Editing a minibinder against an Aha1-like domain

The target is an Activator of Hsp90 ATPase homologue 1/2-like C-terminal domain-containing protein from Intrasporangiaceae: MTTQHVYEIDIRAEVGEVWDALTDPASTRQYFHATHWTSPPVAGEPFQTHLPDGRVAVEGLVEEVDPPHRLVHTWHPLYDDELAAEPPSRVAWTLAPVGDGLTRLRLVHDRLDASPLTAENVREGWVSILDSLKSLLETGSALPSGTSTR

The starting binder has 93 residues: MFEGEYEKRLKKAKEKIAKARRKGWKVKDPEKLLAEFKRHWEEFEKKKEAVKARYEKMSEKEQREAIQRLRDEIGIIMFDFDPALFKAVREGR

Modelled complex:
Amino acid sequence: MTTQHVYEIDIRAEVGEVWDALTDPASTRQYFHATHWTSPPVAGEPFQTHLPDGRVAVEGLVEEVDPPHRLVHTWHPLYDDELAAEPPSRVAWTLAPVGDGLTRLRLVHDRLDASPLTAENVREGWVSILDSLKSLLETGSALPSGTSTR
Amino acid sequence: MFEGEYEKRLKKAKEKIAKARRKGWKVKDPEKLLAEFKRHWEEFEKKKEAVKARYEKMSEKEQREAIQRLRDEIGIIMFDFDPALFKAVREGR
């Protein structure tokens, strides 16, 4: 049995707007569970997510970048020693316009069979991140009263 | 300034513990986990009061930066709760 998490949401925004929110580090700071990407993703290059105090939360390798539709990268949490001891897993983001001003975002987090602690740790975090991303794009102010963490 | 935020975030922290228990997981020493959460929040409240005391004398730029730093502190507190809870679940198994 292959362990994976699959999420799918529809966002009232153009596909390019969703793509920009995924790939612009400044945008990720607003919704990515108190972290942000340190640089835009480039295929074949490493990436990191950071907390506001500069700690590295997650590291990985960018595997595919096909604007505005597909981003694939690995996922190796460093914020907990037992998670860091597990092998990296994979996250794939897929965006498709589905009519009526909606973009369908699908996130697949797989390669988790050897990383069971990572699999449990991230499951609820992705829900929070995706809810926050949808709110940001649909309302323009996913930051009511100064919080981006939900 | 950030009114009601501690109560909201404490409720979320307790809900995360309750959710773990509903999945059948034991959480080791949840009172200690929440006590550390409350202690970090007390430190935040001190920082918030310091900003509040000078807020009206700040420029608009300084006000925006001070608010952002407080938001960052909240984010750090909430982020750090997740691995602490995760560890408590592992230690309760």
């Amino acid at each position: 049995m292959t362990t994976q998490h699959v999420y799918e949401i529809d966002i009232r925004a153009e596909v390019g707007e969703v793509w920009d929110a995924l790939t612009d580090p400044a945008s990720t700071r607003q919704y990515f569970h108190a972290t942000h990407w340190t640089s835009p993703p480039v295929a074949g290059e490493p990436f990191q997510t950071h907390l506001p105090d500069g700690r590295v939360a997650v590291e990985g390798l960018v595997e595919e970048v096909d604007p505005p539709h597909r981003l694939v990268h690995t996922w190796h949490p460093l914020y907990d020693d037992e998670l860091a001891a597990e092998p990296p897993s994979r996250v794939a983001w897929t965006l498709a316009p589905v009519g009526d001003g909606l973009t369908r975002l699908r996130l697949v987090h797989d390669r988790l069979d050897a990383s069971p602690l990572t699999a449990e740790n991230v499951r609820e975090g992705w829900v929070s991140i995706l809810d926050s991303l949808k709110s940001l794009l649909e309302t323009g102010s996913a930051l009511p009263s100064g919080t981006s963490t939900r | 300034m950030f009114e009601g935020e501690y109560e909201k975030r404490l409720k979320k922290a307790k809900e995360k513990i309750a959710k773990a228990r509903r999945k059948g997981w034991k959480v080791k020493d949840p009172e200690k986990l929440l006590a550390e959460f409350k202690r970090h929040w007390e430190e935040f409240e001190k920082k918030k009061e310091a900003v509040k005391a000078r807020y009206e004398k700040m420029s608009e730029k300084e006000q925006r930066e001070a608010i952002q730093r407080l938001r960052d502190e909240i984010g750090i507190i909430m982020f750090d709760f997740d691995p602490a809870l995760f560890k408590a679940v592992r230690e309760g198994r």

The site on the target includes helical residues R29, E82, L83, E120, N121 and E124, strand residue A57, and loops around H33–T35, L51–R55, Y79–D80 and G146–T149. All structures and effects here come from computation, with nothing measured experimentally. Each trial edits the incumbent, the best binder so far, and is compared with it.

Trial 1. Q: What does R9F, in helix 1, do? A: It is expected to help. The binder's arginine only grazes target T147, and the phenylalanine finds no lasting partner. The binder changes position, but these contacts do not explain the gain. R9F is carried forward.

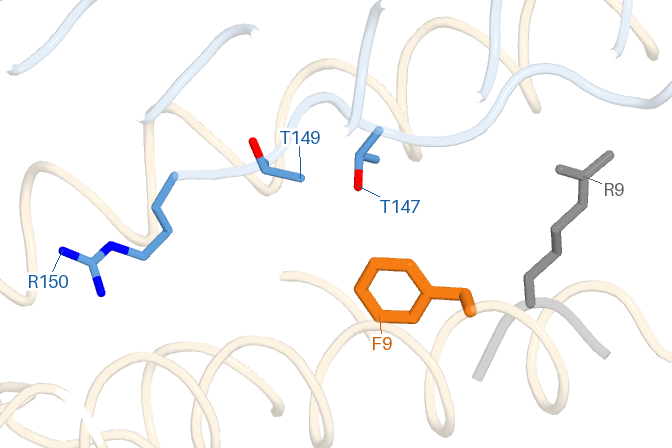
R9F near target T147, T149 and R150, with the old side chain gray, the new one orange and target residues blue. Each close-up shows one of several predicted models, with close polar atoms joined by dashes; the text follows the consensus of the predictions, so the two can differ.

Trial 2. Q: How does K8R in helix 1 fare with G75A and I76L in helix 3? A: This variant is far less likely to bind, by the model. Binder R8 now brushes target T147, and A75 brushes target A34, G146 and R150. Binder L76 adds target L51 to the isoleucine's partners, P52 and D53. However, the binder moves, and its F79 leaves target T35 and A57. No single edit can be blamed, and none is kept.

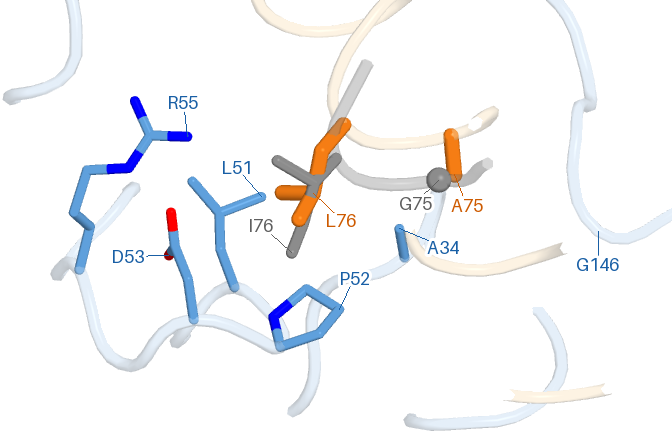
I76L and G75A near target A34, L51, P52, D53, R55 and G146.

Trial 3. Q: What about I76L alone? A: It is expected to hurt badly. Binder I76 rests against target P52 and D53, whereas leucine yields no reliable placement of the binder. The two side chains are equally large and similarly greasy, so this loop probably favors isoleucine's shape, which branches nearer the backbone. The incumbent stays.

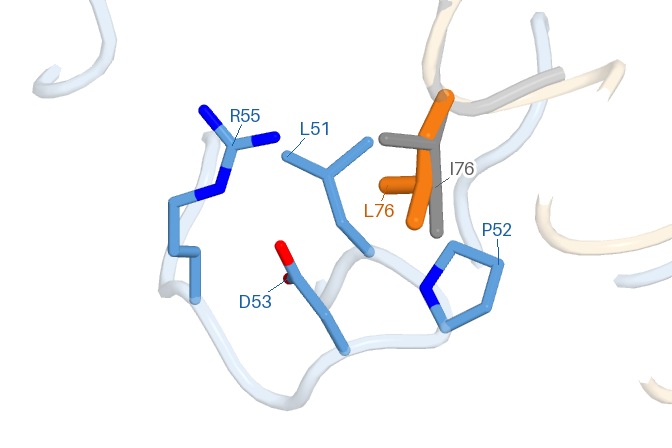
I76L beside target L51, P52, D53 and R55.

Trial 4. Q: What follows from A13I, in helix 1? A: Binding becomes much less likely, by the model. Neither side chain holds a target contact, yet the binder shifts and its F86 loses target D80 and L83. The added bulk may disturb the binder's own packing. The edit is dropped.

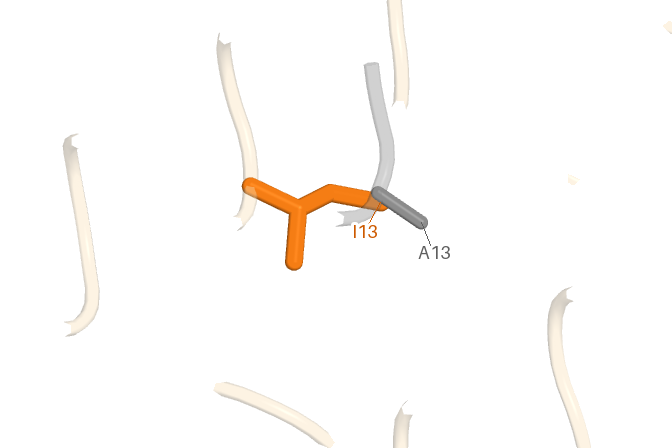
A13I, with no target residue close enough to draw.

Trial 5. Q: How does K8R fare with D82E and F86M, both in helix 3? A: Together they are expected to help. Binder position 8 stays clear of the target. Binder E82 hydrogen-bonds to target N121, a contact the shorter aspartate lacks, and M86 keeps phenylalanine's partners, target D80 and L83, as the binder resettles. Extra reach and a flexible nonpolar chain may both contribute, but this trial cannot divide the credit. All three edits join the incumbent.

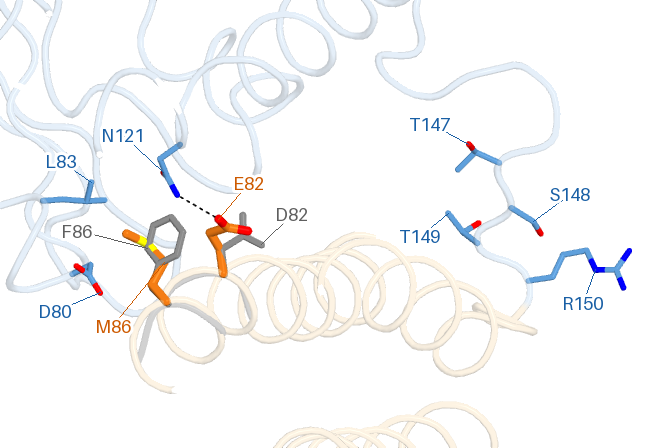
F86M and D82E near target D80, L83, N121 and T147–R150.

Trial 6. Q: What does reversing one of them, M86F, do? A: A large loss in binding is predicted. Binder residue 86 moves from target D80 and L83 to L117, E120 and N121. Binder R90 gains target L117, but binder E82 loses its hydrogen bond to target N121. The rigid ring seems to fit less well alongside that bond. M86 stays.

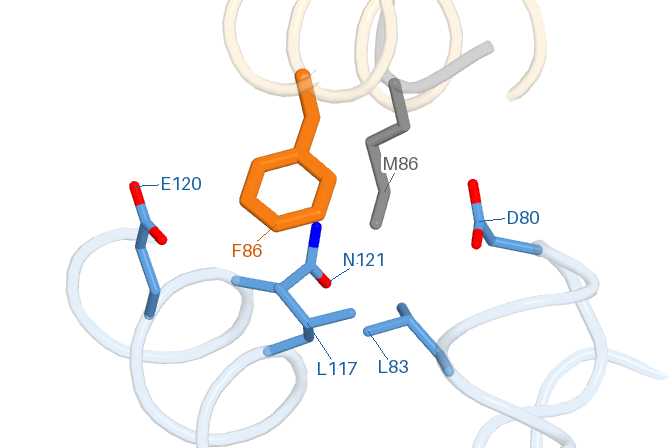
M86F among target D80, L83, L117, E120 and N121.

Trial 7. Q: What is the effect of W25K, in a binder loop? A: The design is more likely to bind, by the model. In the incumbent, the tryptophan has no persistent target contact, while lysine forms a salt bridge with target E120. A long, positive side chain plausibly suits this acidic helix. W25K is carried forward.

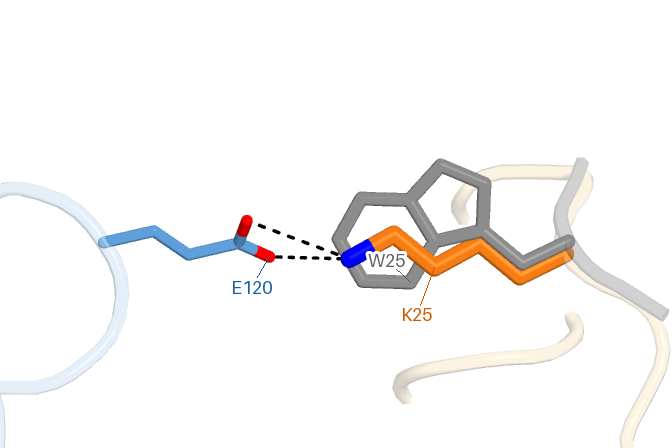
W25K beside target E120.

Trial 8. Q: How do G75A, I76L and M86F fare together? A: They are expected to hurt severely. In the incumbent, binder G75 skims target A34, I76 meets target P52 and D53, and M86 meets target D80 and L83. The variant cannot be placed with confidence. I76L and M86F each do harm alone, so G75A's role is unknown. None is kept.

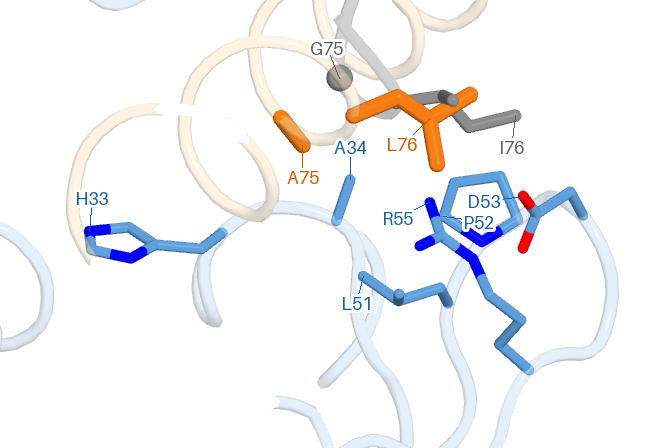
I76L and G75A near target H33, A34, L51, P52, D53 and R55.

Trial 9. Q: What if K12E, in helix 1, accompanies I76L and M86F? A: The model makes binding far less likely. Binder residue 12 loses target T147 and S148, L76 retains target P52 and D53, and residue 86 trades target D80 and L83 for E120. The displaced binder gains contacts from its E5 to target P144 and its K87 to target D80. But its K19 loses a salt bridge to target E124, as do its K23 and K25 to target E120. K12E's share is unclear, and the incumbent stands.

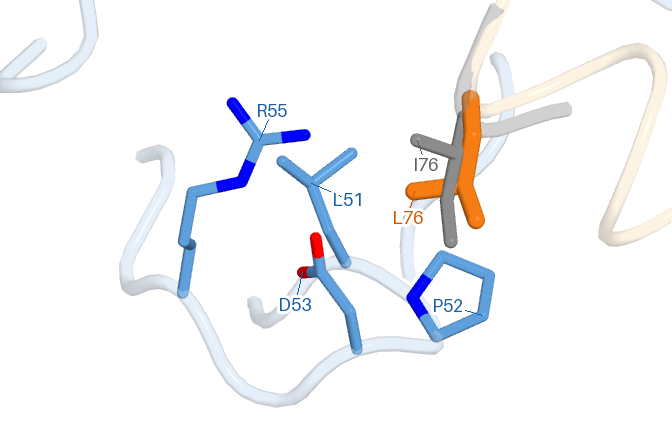
I76L near target L51, P52, D53 and R55.

Trial 10. Q: What does M86F do now that binder K25 is present? A: Again it is expected to hurt greatly. The ring keeps target L83 but exchanges D80 for L117. Binder E82 loses its hydrogen bond to target N121, and binder R93 its salt bridge to target E82. The repeated loss of the N121 bond suggests that methionine accommodates it better. M86 remains.

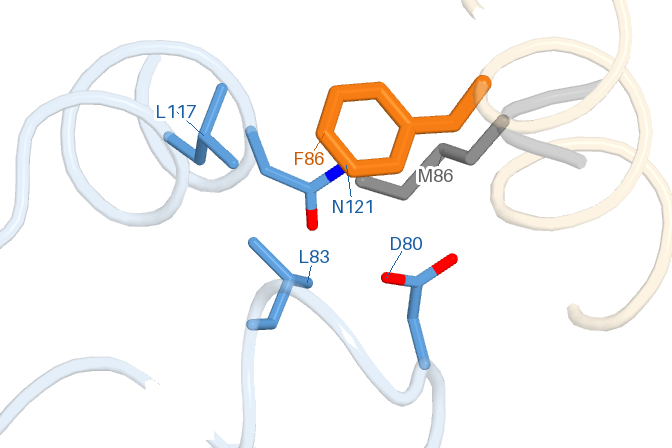
M86F among target D80, L83, L117 and N121.

Trial 11. Q: How does K16M, in helix 1, fare? A: It leaves the design much less likely to bind, by the model. The lysine only brushes target S148, and methionine loses even that. The binder shifts, separating its K19, K23 and K25 from target E124 and E120. The lost charge may have helped orient helix 1 toward those acids. K16 stays.

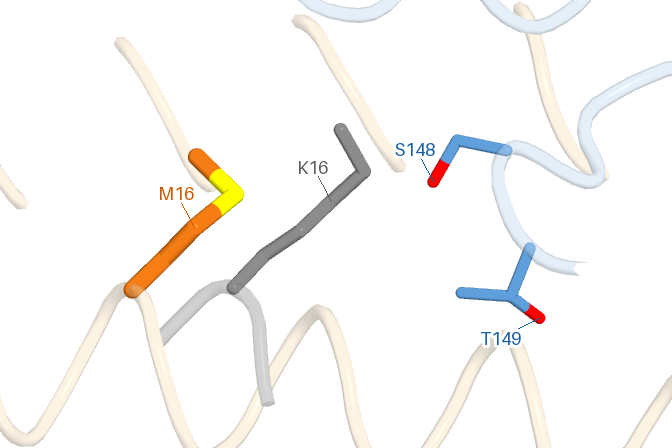
K16M near target S148 and T149.

Trial 12. Q: What comes of K52M in helix 2, with K61E and I76L in helix 3? A: The set is expected to hurt considerably. Binder positions 52 and 61 remain off the interface, while L76 adds target L51. After a shift, binder K16 pairs with target E124 and binder F79 meets target H33. However, binder K19, K23 and K25 lose their salt bridges, and binder E91 nears the like-charged target E82. I76L could account for the decline, but is not isolated here. The set is discarded.

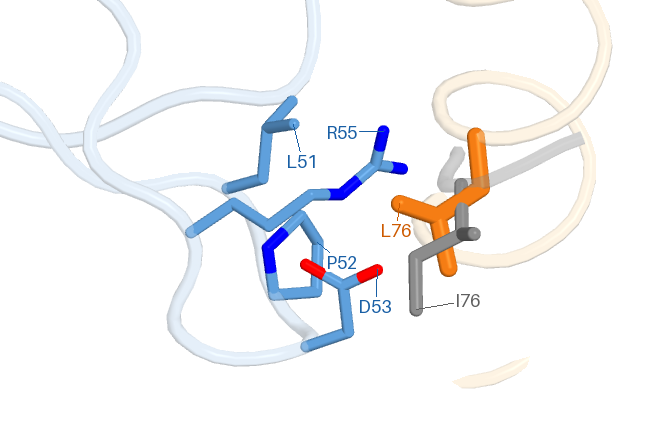
I76L against target L51, P52, D53 and R55.

Trial 13. Q: What does E82N, in the binder's helix 3, do? A: Predicted binding falls sharply. Glutamate lies against target N121 and hydrogen-bonds to it, while asparagine makes no lasting contact. The binder moves, bringing its E5, F9 and M86 against target P144, G146 and E120 respectively, but breaking the salt bridges of its K19, K23 and K25. Aspartate also misses N121, so length probably matters. Binder E82 stays.

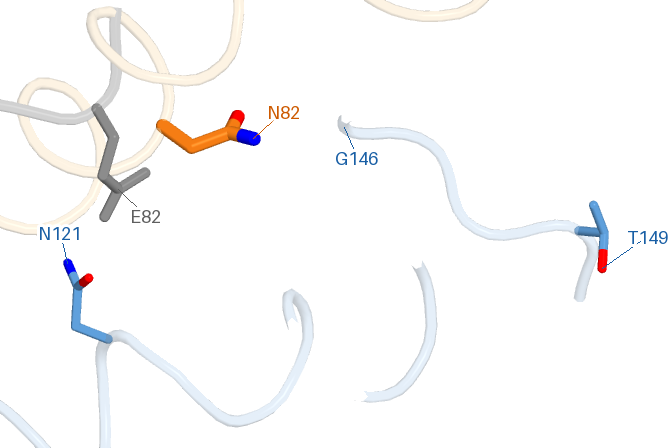
E82N near target N121, G146 and T149.

Trial 14. Q: How does K57G, in helix 2, fare with G75F and I76L? A: The variant is far less likely to bind, by the model. Binder position 57 is off the interface either way. Where glycine only skims target A34, binder F75 presses against target H33, A34 and P52, and L76 adds target L51. Yet binder F79 loses target T35 and A57, and binder E82 its bond to target N121. The ring may wedge helix 3 aside, though I76L confounds that reading. The incumbent holds.

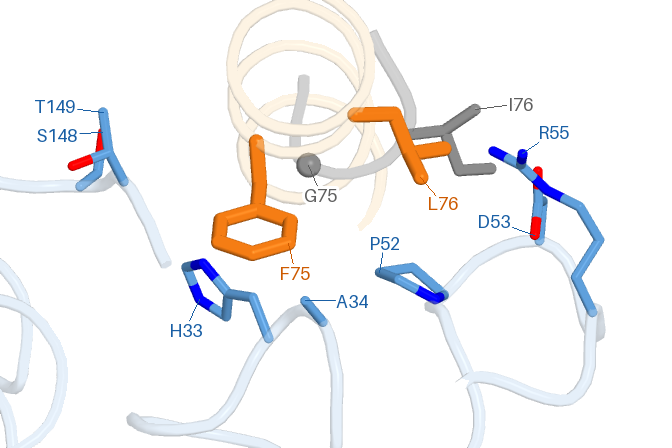
I76L and G75F near target H33, A34, P52, D53 and R55.

Trial 15. Q: What is the effect of E56P, in helix 2? A: Essentially no change in binding is expected. Neither residue engages the target. Proline often disrupts helices, but seems tolerated here, perhaps because it sits near the helix's end. Without a gain, the edit is not kept.

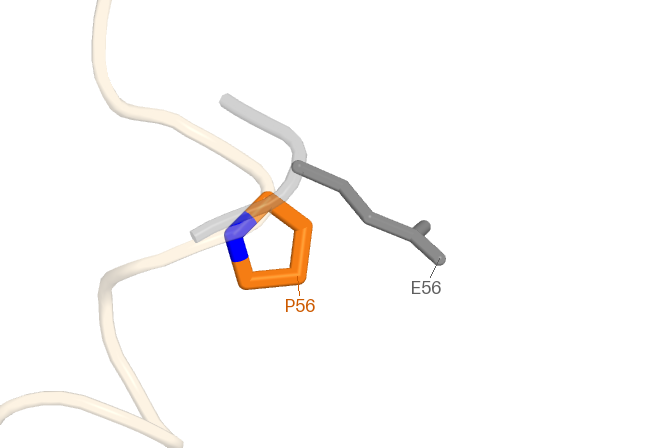
E56P, with no target residue near enough to show.

Trial 16. Q: What happens with K16R in helix 1, plus D72M and I74K in helix 3? A: They are expected to hurt heavily, and no dependable complex emerges. In the incumbent, binder K16 grazes target S148, I74 has no target partner, and D72 lies against target P52 while forming a salt bridge with target R29. Methionine cannot make that bridge, and a charge at 74 may upset the binder's packing, but neither cause is isolated. The incumbent stays.

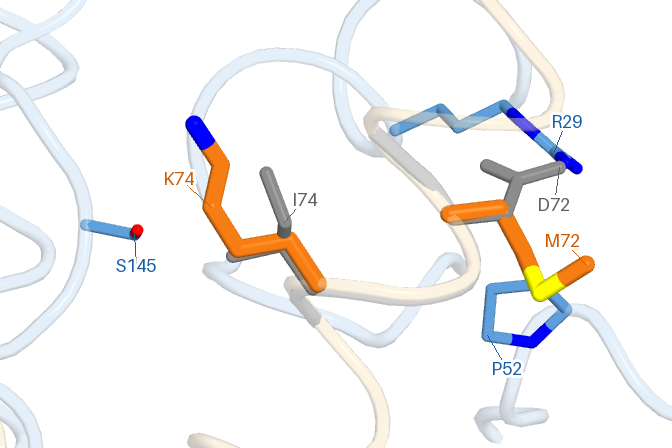
D72M and I74K near target R29, P52 and S145, with the variant laid onto the earlier design's pose.

The best design, from trial 7, carries K8R, R9F, W25K, D82E and F86M. By the model, it has a confident interface and is far more likely to bind than the start.

Its sequence is: MFEGEYERFLKKAKEKIAKARRKGKKVKDPEKLLAEFKRHWEEFEKKKEAVKARYEKMSEKEQREAIQRLRDEIGIIMFDFEPALMKAVREGR

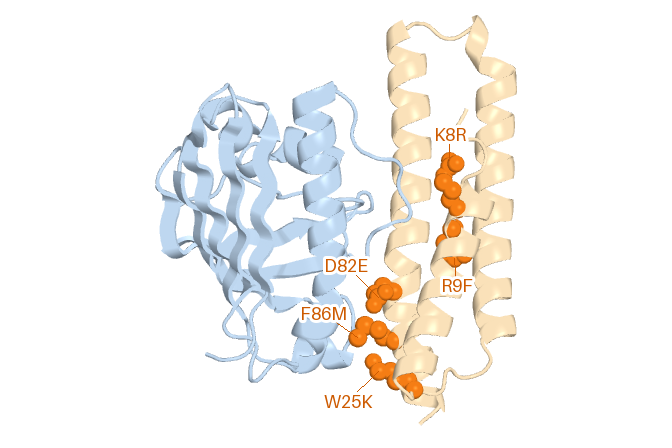
The whole final complex, with the target pale blue, the binder pale orange and side chains that differ from the start as orange spheres.

The predictions favor a nonpolar face on the binder's helix 3. This puts isoleucine at 76 against target P52 and D53, and flexible methionine at 86 against target D80 and L83. Between them, binder F79 meets target T35, L51, A57 and Y79, and binder P83 also meets that tyrosine, though neither is varied here.

Around this face, the predictions favor complementary polar groups. Binder position 82 suits glutamate, long enough to reach target N121. Binder D72 and D80 pair with target R29 and R55. Binder K19 pairs with target E124, and binder K23 and K25 with target E120. Binder R90 bridges to target D80 and E82, and binder R93 to target E82, while binder K12 rests on target T147 and S148.

On the binder, the predictions argue against leucine at 76, shorter side chains at 82, restoring phenylalanine at 86, isoleucine at 13 and methionine at 16. They also caution against chasing new contacts when the binder must shift and give up those it already has.